# Fitting a minibinder to a DsrE family protein

This site on a DsrE family protein from Reinekea mixes aromatic rings and small nonpolar side chains with acids and lysines. A binder has to cover the oily surface while giving the polar groups partners to replace the water they lose.

The target sequence is: MQCNKVFAILSFALTAAVSAENLSPGIVTTSPYVAQIEAHTATELDHILQRVDSILKEEQSYSVSSPVALVLHGAEIQAFLKSNYQQNQALVDLAAKLDAYNAVEIQVCETWMRLNGVDHSQLPPFISTVPYGPAAEAALVDQGYEYF

The starting minibinder, 91 residues long, is: NELLQAWYRFIDRLLGREAGEEPELVRAVERLAGEATARVEAAFREFERRAAGRSREVEARLHREFAETVDRISSELISAVMKLWYAQPNA

Structure prediction before any mutation:
């Protein structure tokens, strides 16, 4: 048995040239992105995830250097609940795949969860939480995240 | 390589190695991951066989077909794993 710590992080993409461009064309930048979510519906979320997926397929990449942050604080969160999986399988599975590729980072508002009686155990473990979604989004923008 | 690392990191987070685990769930997920790995390896060998000695344009087309196959395998693995996770009794 090899007792070493290289198991996880070890050798991700050596393809340093995976993508010199960010997810938006134009002047090349390396700034991270946050999704602009206005309606907070499952349909809007699906469109955003499909857009990320499309970009990944074009670049034939299985790892992204900077995931798109998605800060969810409305009804779209309901799609991830265990009780709603059967009717939301395609959306949830797409989100899971993109998370596995480090293409998205899905953050859910704890305030919304409390107001709606949602415990974290009802959400998949790849979803992280933030105390207040609108403030978390604003903080990302203040840190230099650009809207996706 | 990168793909397998991505799958294992995702599986580790999903199964909650720190929070608890079901031995039968872990075994089922490990079997699914092993089967997906074998399918990707087979697809890669087929791509190498078909691309050998071909023009850059043909190789690029075959690589896109390989990438599409890998994406399908990955999507199927993720879907199967999520179905198992959501089928677990809620804590």
């Amino acid at each position: 048995m090899q007792c070493n710590k290289v198991f996880a992080i070890l050798s991700f993409a050596l393809t340093a040239a995976v993508s010199a461009e960010n997810l938006s064309p134009g002047i090349v930048t390396t700034s991270p992105y946050v999704a602009q979510i206005e309606a907070h519906t499952a349909t809007e979320l699906d469109h955003i995830l499909q857009r990320v997926d499309s970009i990944l397929k074009e670049e034939q990449s299985y790892s992204v250097s900077s995931p798109v942050a998605l800060v969810l604080h409305g009804a779209e969160i309901q799609a991830f609940l265990k009780s709603n999986y059967q009717q939301n399988q395609a959306l949830v599975d797409l989100a899971a795949k993109l998370d596995a590729y480090n293409a998205v980072e899905i953050q859910v508002c704890e305030t919304w969860m409390r107001l709606n009686g949602v415990d974290h155990s009802q959400l998949p473990p790849f979803i992280s939480t933030v105390p207040y979604g609108p403030a978390a989004e604003a903080a990302l923008v203040d840190q230099g995240y650009e809207y996706f | 390589n990168e793909l397998l690392q991505a799958w294992y990191r995702f599986i580790d987070r999903l199964l909650g190695r720190e929070a608890g685990e079901e031995p039968e769930l872990v075994r089922a997920v490990e079997r699914l991951a092993g089967e997906a790995t074998a399918r990707v390896e087979a697809a890669f060998r087929e791509f190498e066989r078909r691309a050998a000695g071909r023009s850059r344009e043909v190789e690029a087309r075959l690589h896109r077909e390989f990438a599409e196959t890998v994406d399908r395998i990955s999507s199927e693995l993720i879907s199967a794993v999520m179905k198992l996770w959501y089928a677990q009794p809620n804590a």

All complexes here are computer models, and all binding outcomes are predicted from them rather than measured. Each mutant is compared with the parent sequence, the best design so far, and its mutations carry forward only if it improves on that parent.

## Polar contacts on helices 1 and 3

Problem: What happens when binder Ser79, in helix 3, changes to Arg?

Solution: The mutant is expected to be a weaker binder. Ser79 hydrogen-bonds to target Asp93, whereas arginine only rests against that acid, and the binder shifts. Opposite charges look attractive, but the long side chain may lack room to line up a salt bridge.

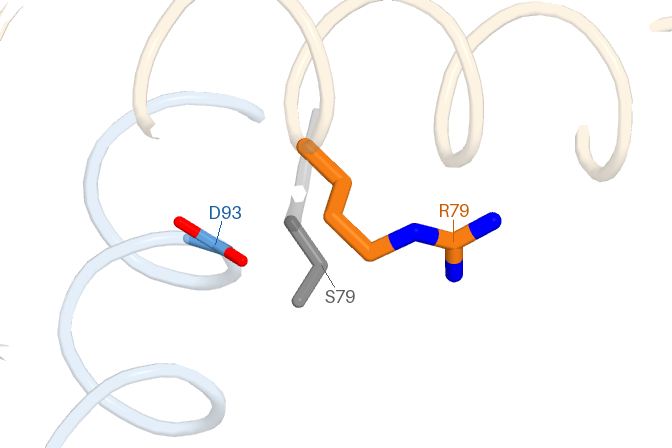
Binder Ser79 to Arg beside target Asp93, with the old side chain gray, the new one orange and the target residue blue. Here and below, any dashes link polar atoms that lie close in one sampled model; the text goes by what most predictions agree on, which may be fewer bonds.

Problem: How does the binder fare with Arg13 to Glu in helix 1 and Asp71 to Gln in helix 3?

Solution: A much weaker binder is expected. Arg13 forms a salt bridge with target Asp99, where glutamate instead brings two negative charges together. Asp71 pairs with target Lys57 and Lys97, while neutral glutamine keeps only a hydrogen bond to Lys97. Lost charge pairing is the likely cause, though neither mutation's share is isolated.

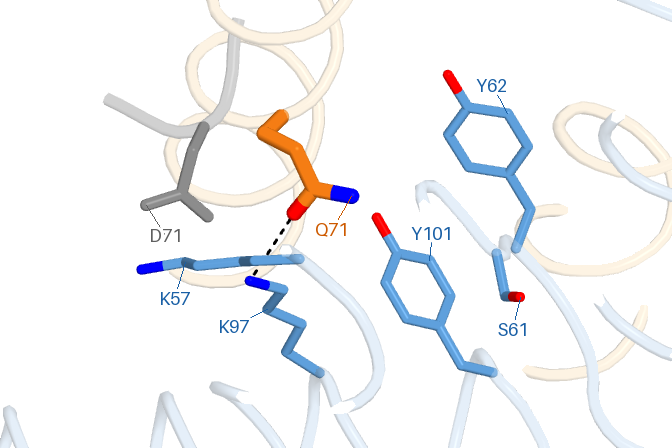
Binder Asp71 to Gln among target Lys57, Ser61, Tyr62, Lys97 and Tyr101.

## The start of helix 1 and the middle of helix 3

Problem: What does Ala6 to Ser do in the binder's first helix?

Solution: Predicted binding stays about the same. Alanine grazes target Tyr62, Ala100 and Tyr101, and after a shift serine is similarly loose against Tyr62, Ser63 and Ala100. So little contact probably leaves room for a hydroxyl.

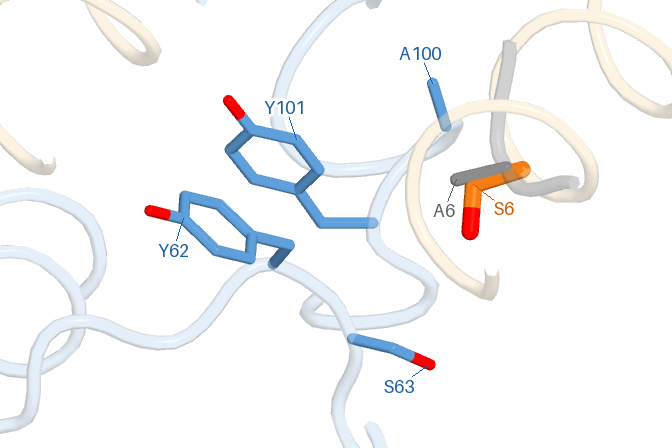
Binder Ala6 to Ser near target Tyr62, Ser63, Ala100 and Tyr101.

Problem: What if binder Ala6 to Ser comes with the neighboring Trp7 to Phe?

Solution: This pair is expected to make a weaker binder. Trp7 has no lasting target contact, but Phe7 meets target Leu10, Leu14, Ala100 and Tyr101, while Ser6 lies against target Asn102. The complex rearranges, and binder Ser74 loses its hydrogen bond to target Tyr101. Since the serine alone changes little, phenylalanine or the combination seems responsible.

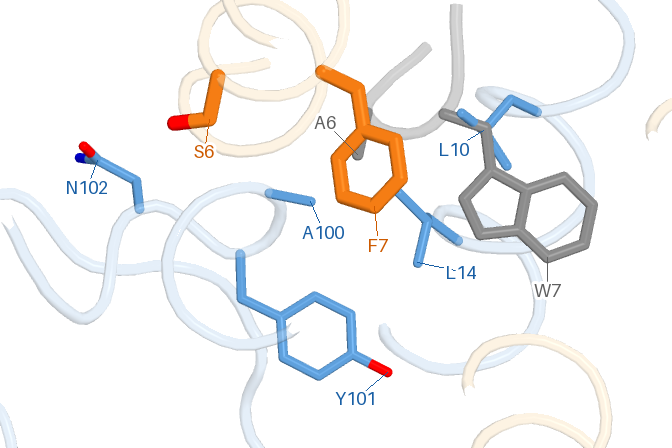
Binder Trp7 to Phe and Ala6 to Ser near target Leu10, Leu14, Ala100, Tyr101 and Asn102, with the old binder overlaid on the new pose.

Problem: What comes of binder Glu2 to Ala, in helix 1, together with Ser79 to Arg?

Solution: The prediction is a weaker binder. Glu2 only brushes target Tyr62 and Ser63, and alanine brushes Ser63 alone. Arg79 again forfeits the hydrogen bond to target Asp93, which may be enough to explain the result.

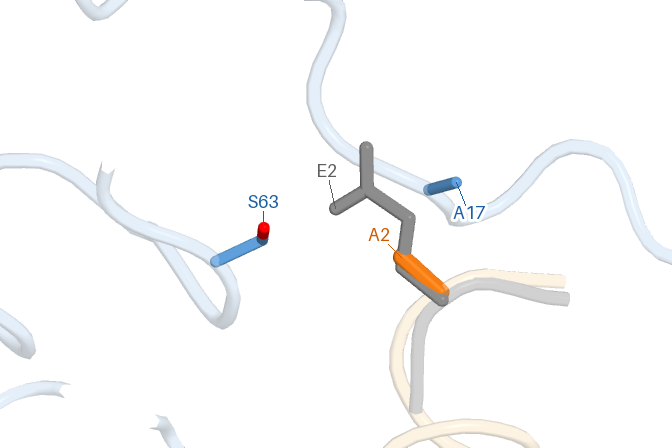
Binder Glu2 to Ala, overlaid on the new pose near target Ala17 and Ser63.

Problem: How do binder Ala6 to Arg and Ser79 to Arg act together?

Solution: They are expected to give a weaker binder. Arg6 reaches farther than alanine, hydrogen-bonding to the backbone of target Tyr62 and Tyr101 and touching Asn102. However, the hydrogen bond to target Asp93 disappears, as does binder Asp71's salt bridge to target Lys57. The new contacts apparently do not repay these losses.

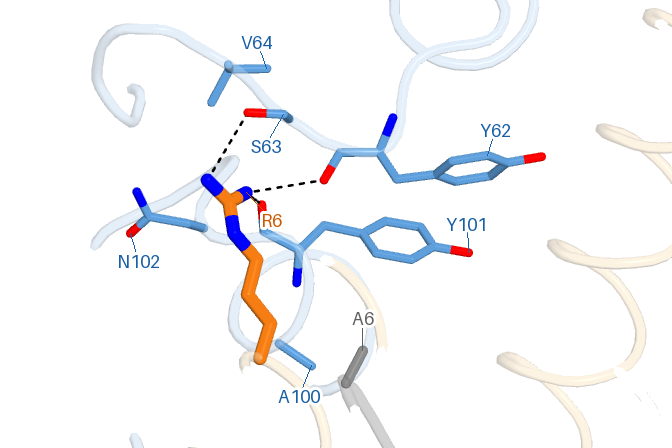
Binder Ala6 to Arg among target Tyr62, Ser63, Ala100, Tyr101 and Asn102.

Problem: What is the effect of binder Ser74 to Phe in helix 3?

Solution: This mutant is expected to be a weaker binder. Serine hydrogen-bonds to target Tyr101, whereas the ring presses against target Tyr101 and Ala13. The binder moves, and its Asp71 loses the salt bridge to target Lys57. A small polar group seems to suit this spot better than nonpolar bulk.

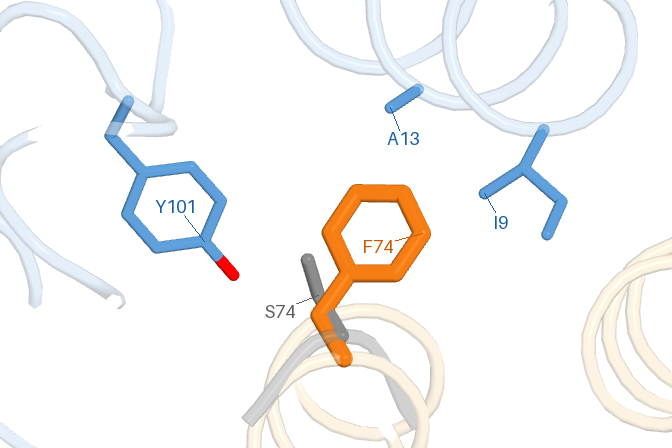
Binder Ser74 to Phe, overlaid on the new pose near target Ile9, Ala13 and Tyr101.

## The rim and the charged patch

Problem: What does binder Arg64 to Lys, in helix 3, change?

Solution: A comparable binder is expected. Both side chains are long and positive, and both only skim target Gln60, so there is probably little to gain or lose.

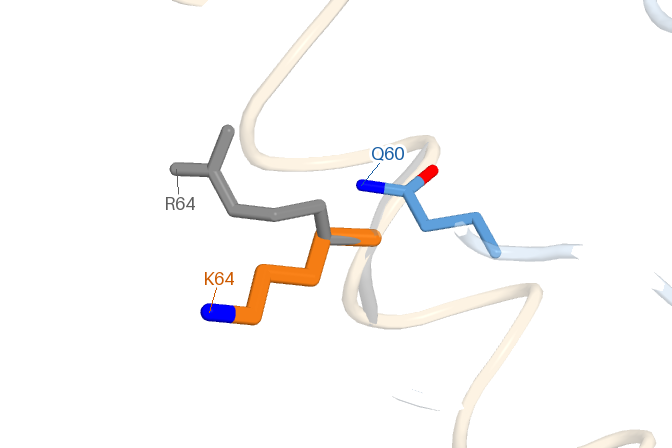
Binder Arg64 to Lys, overlaid on the new pose near target Gln60.

Problem: What about binder Arg64 to Val?

Solution: Expected binding is essentially unchanged. Short, uncharged valine makes the same faint contact with target Gln60, although the binder shifts. This suggests that positive charge is dispensable here.

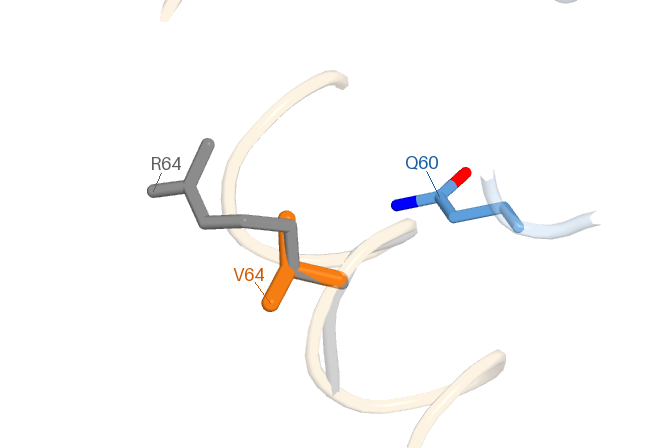
Binder Arg64 to Val, overlaid on the new pose near target Gln60.

Problem: How does binder Arg9 to Asn, in helix 1, fare?

Solution: It is expected to be neither a stronger nor a weaker binder. Arginine just reaches target Ala100, and the shorter asparagine has no consistent partner. Such a marginal contact appears to contribute little.

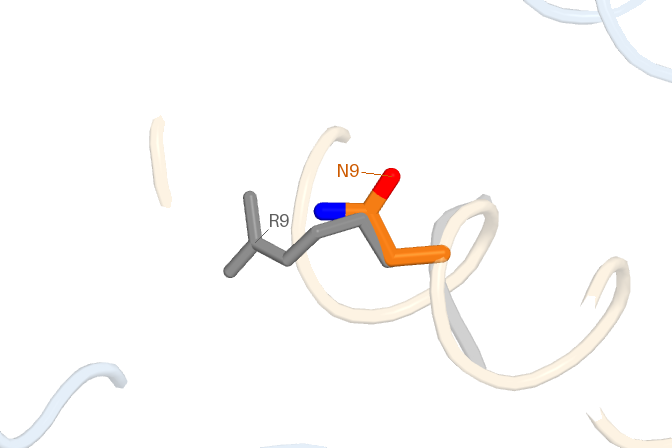
Binder Arg9 to Asn, overlaid on the new pose, with no target residue close enough to draw.

Problem: What follows from binder Leu14 to Ala, in helix 1, combined with Arg64 to Tyr?

Solution: A weaker binder is predicted. Leucine sits against target Pro125, which alanine hardly reaches, and binder Phe10 loses contact with target Phe126. Tyr64, like arginine, only skims target Gln60. Lost nonpolar packing is the likelier cause, given the tolerance at position 64, but neither mutation is tested alone.

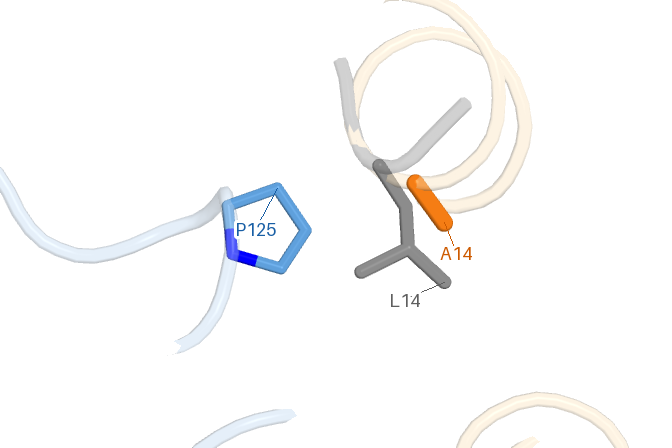
Binder Leu14 to Ala beside target Pro125.

Problem: What happens with binder Asp71 to Glu?

Solution: The mutant is expected to bind about as well as the parent sequence. The longer acid keeps the salt bridge to target Lys97 and remains near the like-charged target Asp53. Its bridge to target Lys57 becomes simple contact, and it gains a hydrogen bond to target Tyr101. These changes plausibly balance.

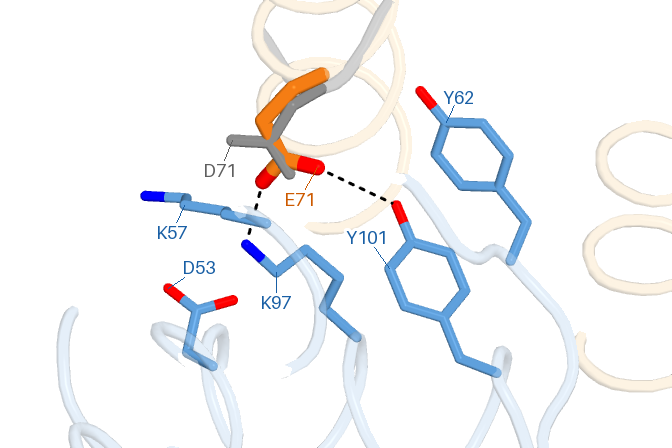
Binder Asp71 to Glu among target Asp53, Lys57, Tyr62, Lys97 and Tyr101.

Problem: Where does binder Arg64 to Thr lead?

Solution: Predicted strength remains much the same. Threonine turns arginine's glancing contact with target Gln60 into a hydrogen bond. At the rim, such a bond may be worth little more than the bonds to water it replaces. The starting design is still the parent sequence.

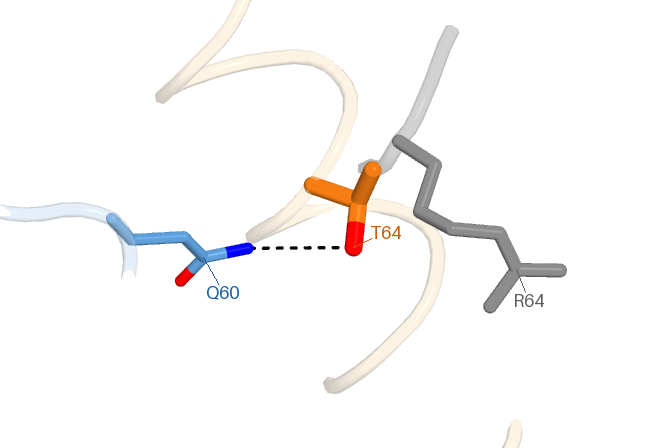
Binder Arg64 to Thr beside target Gln60.

## The helical faces and the C-terminal loop

Problem: What do binder Leu3 to Val and Phe10 to Tyr do together in helix 1?

Solution: The mutant is expected to be a stronger binder, and it becomes the parent sequence. Valine gives up leucine's contacts with target Tyr62 and Tyr101. The ring at position 10 leaves target Ala96 and Phe126 for Tyr101, while staying against Ala100.

As the binder shifts, its Ala6 settles onto target Tyr62, and its Arg13 gains contact with target Ala100 and a hydrogen bond to target Asn102. Binder Leu14 and Lys83 lose their packing against target Pro125 and Tyr85, respectively. The more polar ring may favor this new seating, but this mutant alone cannot separate the two mutations.

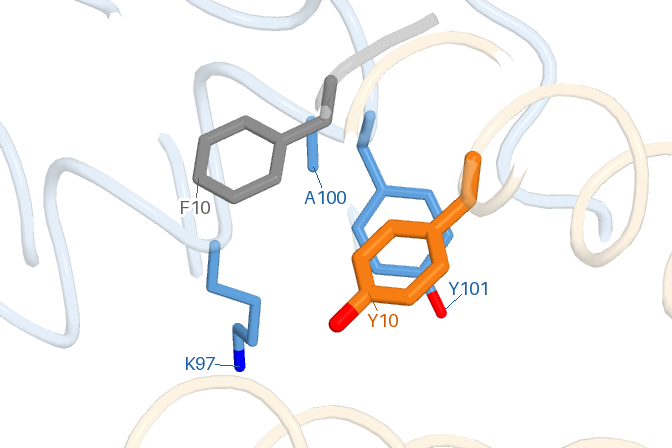
Binder Phe10 to Tyr, overlaid on the new pose near target Lys97, Ala100 and Tyr101.

Problem: How does Asn90 to Ser, in the binder's C-terminal loop, affect this parent?

Solution: It is expected to make a much weaker binder. Asparagine lightly touches target Lys82, Ser121 and Gln122, while serine grazes only Lys82, and the binder shifts. These faint contacts do not explain so large an effect.

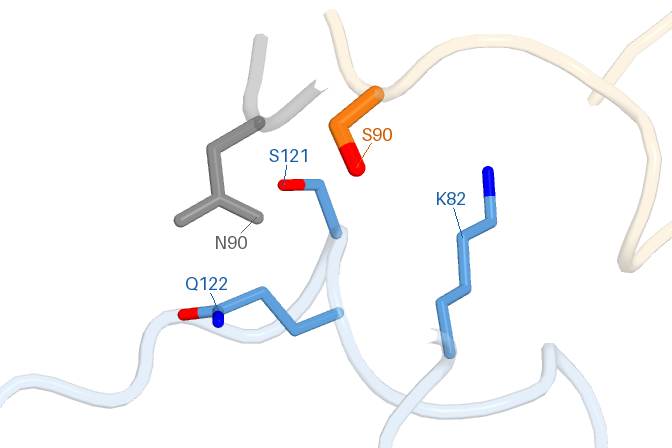
Binder Asn90 to Ser near target Lys82, Ser121 and Gln122.

Problem: What does binder Ala6 to Ser do in the current parent sequence?

Solution: This time, a much weaker binder is predicted. Alanine now fits against target Tyr62, whereas serine only brushes Tyr62 and Ala100. Binder Arg13 loses its hydrogen bond to target Asn102, and binder Ser74 its packing against target Tyr101. A hydroxyl tolerated at a loose contact seems costly once the position lies against an aromatic ring, so the same mutation can matter differently in different parents.

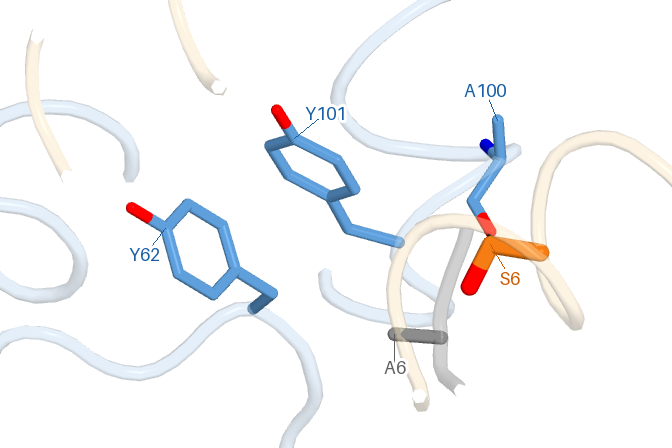
Binder Ala6 to Ser, overlaid on the new pose near target Tyr62, Ala100 and Tyr101.

Problem: What results from binder Val3 to Leu?

Solution: A stronger binder is expected, and the mutation is kept. Valine has no lasting target contact, but the longer leucine reaches target Tyr62 without moving the binder. Binder Ala67 also comes against target Gln60. Leucine's reach, and perhaps its greater preference for helices, would explain the gain.

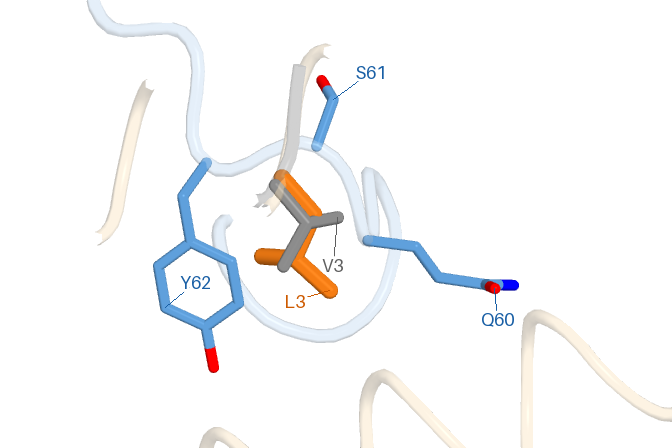
Binder Val3 to Leu near target Gln60, Ser61 and Tyr62.

Problem: How does binder Met82 to Ala, in helix 3, fare?

Solution: The mutant is expected to be a much weaker binder. Flexible methionine nestles among target Tyr85, Asp93, Ala96 and Phe126, while alanine scarcely reaches Tyr85 and Asp93. In the shifted complex, binder Tyr10 leaves target Tyr101, and binder Arg13 loses its hydrogen bond to the target Asp99 backbone. Emptying this space probably unsettles both helices.

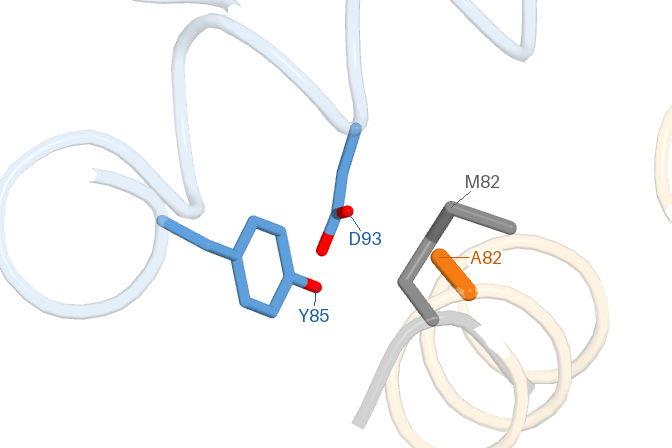
Binder Met82 to Ala, overlaid on the new pose near target Tyr85 and Asp93.

## The whole interface

The best design overall comes from the Val3 to Leu mutant: NELLQAWYRYIDRLLGREAGEEPELVRAVERLAGEATARVEAAFREFERRAAGRSREVEARLHREFAETVDRISSELISAVMKLWYAQPNA

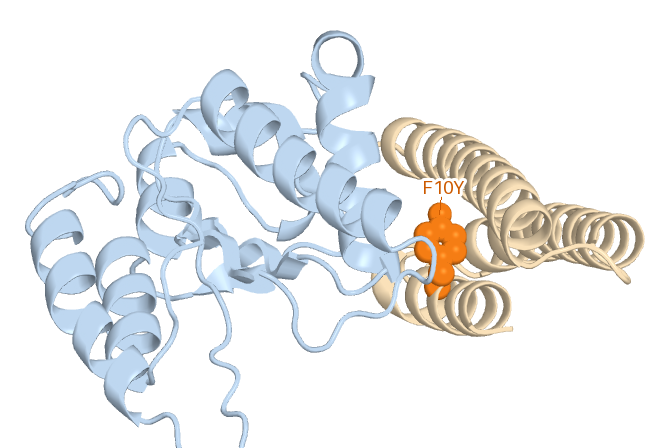
The whole final complex, with the target pale blue, the binder pale orange and the Phe10 to Tyr side chain as orange spheres.

With Leu3 restored, this design differs from the start only by Phe10 to Tyr, yet it is expected to be a much stronger binder. That comparison credits the tyrosine. Its hydroxyl shows no hydrogen bond to the target, so the benefit probably comes from how the binder is seated.

The predictions favor a first helix with leucine at position 3 and alanine at 6 against target Tyr62, and tyrosine at 10 against target Ala100 and Tyr101. On helix 3, they favor a long nonpolar side chain at 82. Binder Ile78, Trp85 and Tyr86 extend that packing over target Ala96, Lys82 and Pro124, though no mutant tests them.

Among polar residues, the favored pattern is arginine at binder position 13 facing target Asp99, an acid at 71 facing target Lys97, and small hydrogen-bonding serines at 74 and 79 for target Tyr101 and Asp93. Binder Asn90 is preferred to serine for reasons that remain unclear, while positions 9 and 64 tolerate the single mutations tried in the starting design. The predictions argue against enlarging those serines, disrupting both charge pairs together, shortening Leu3 or Met82, and adding a hydroxyl at position 6 once it rests on target Tyr62.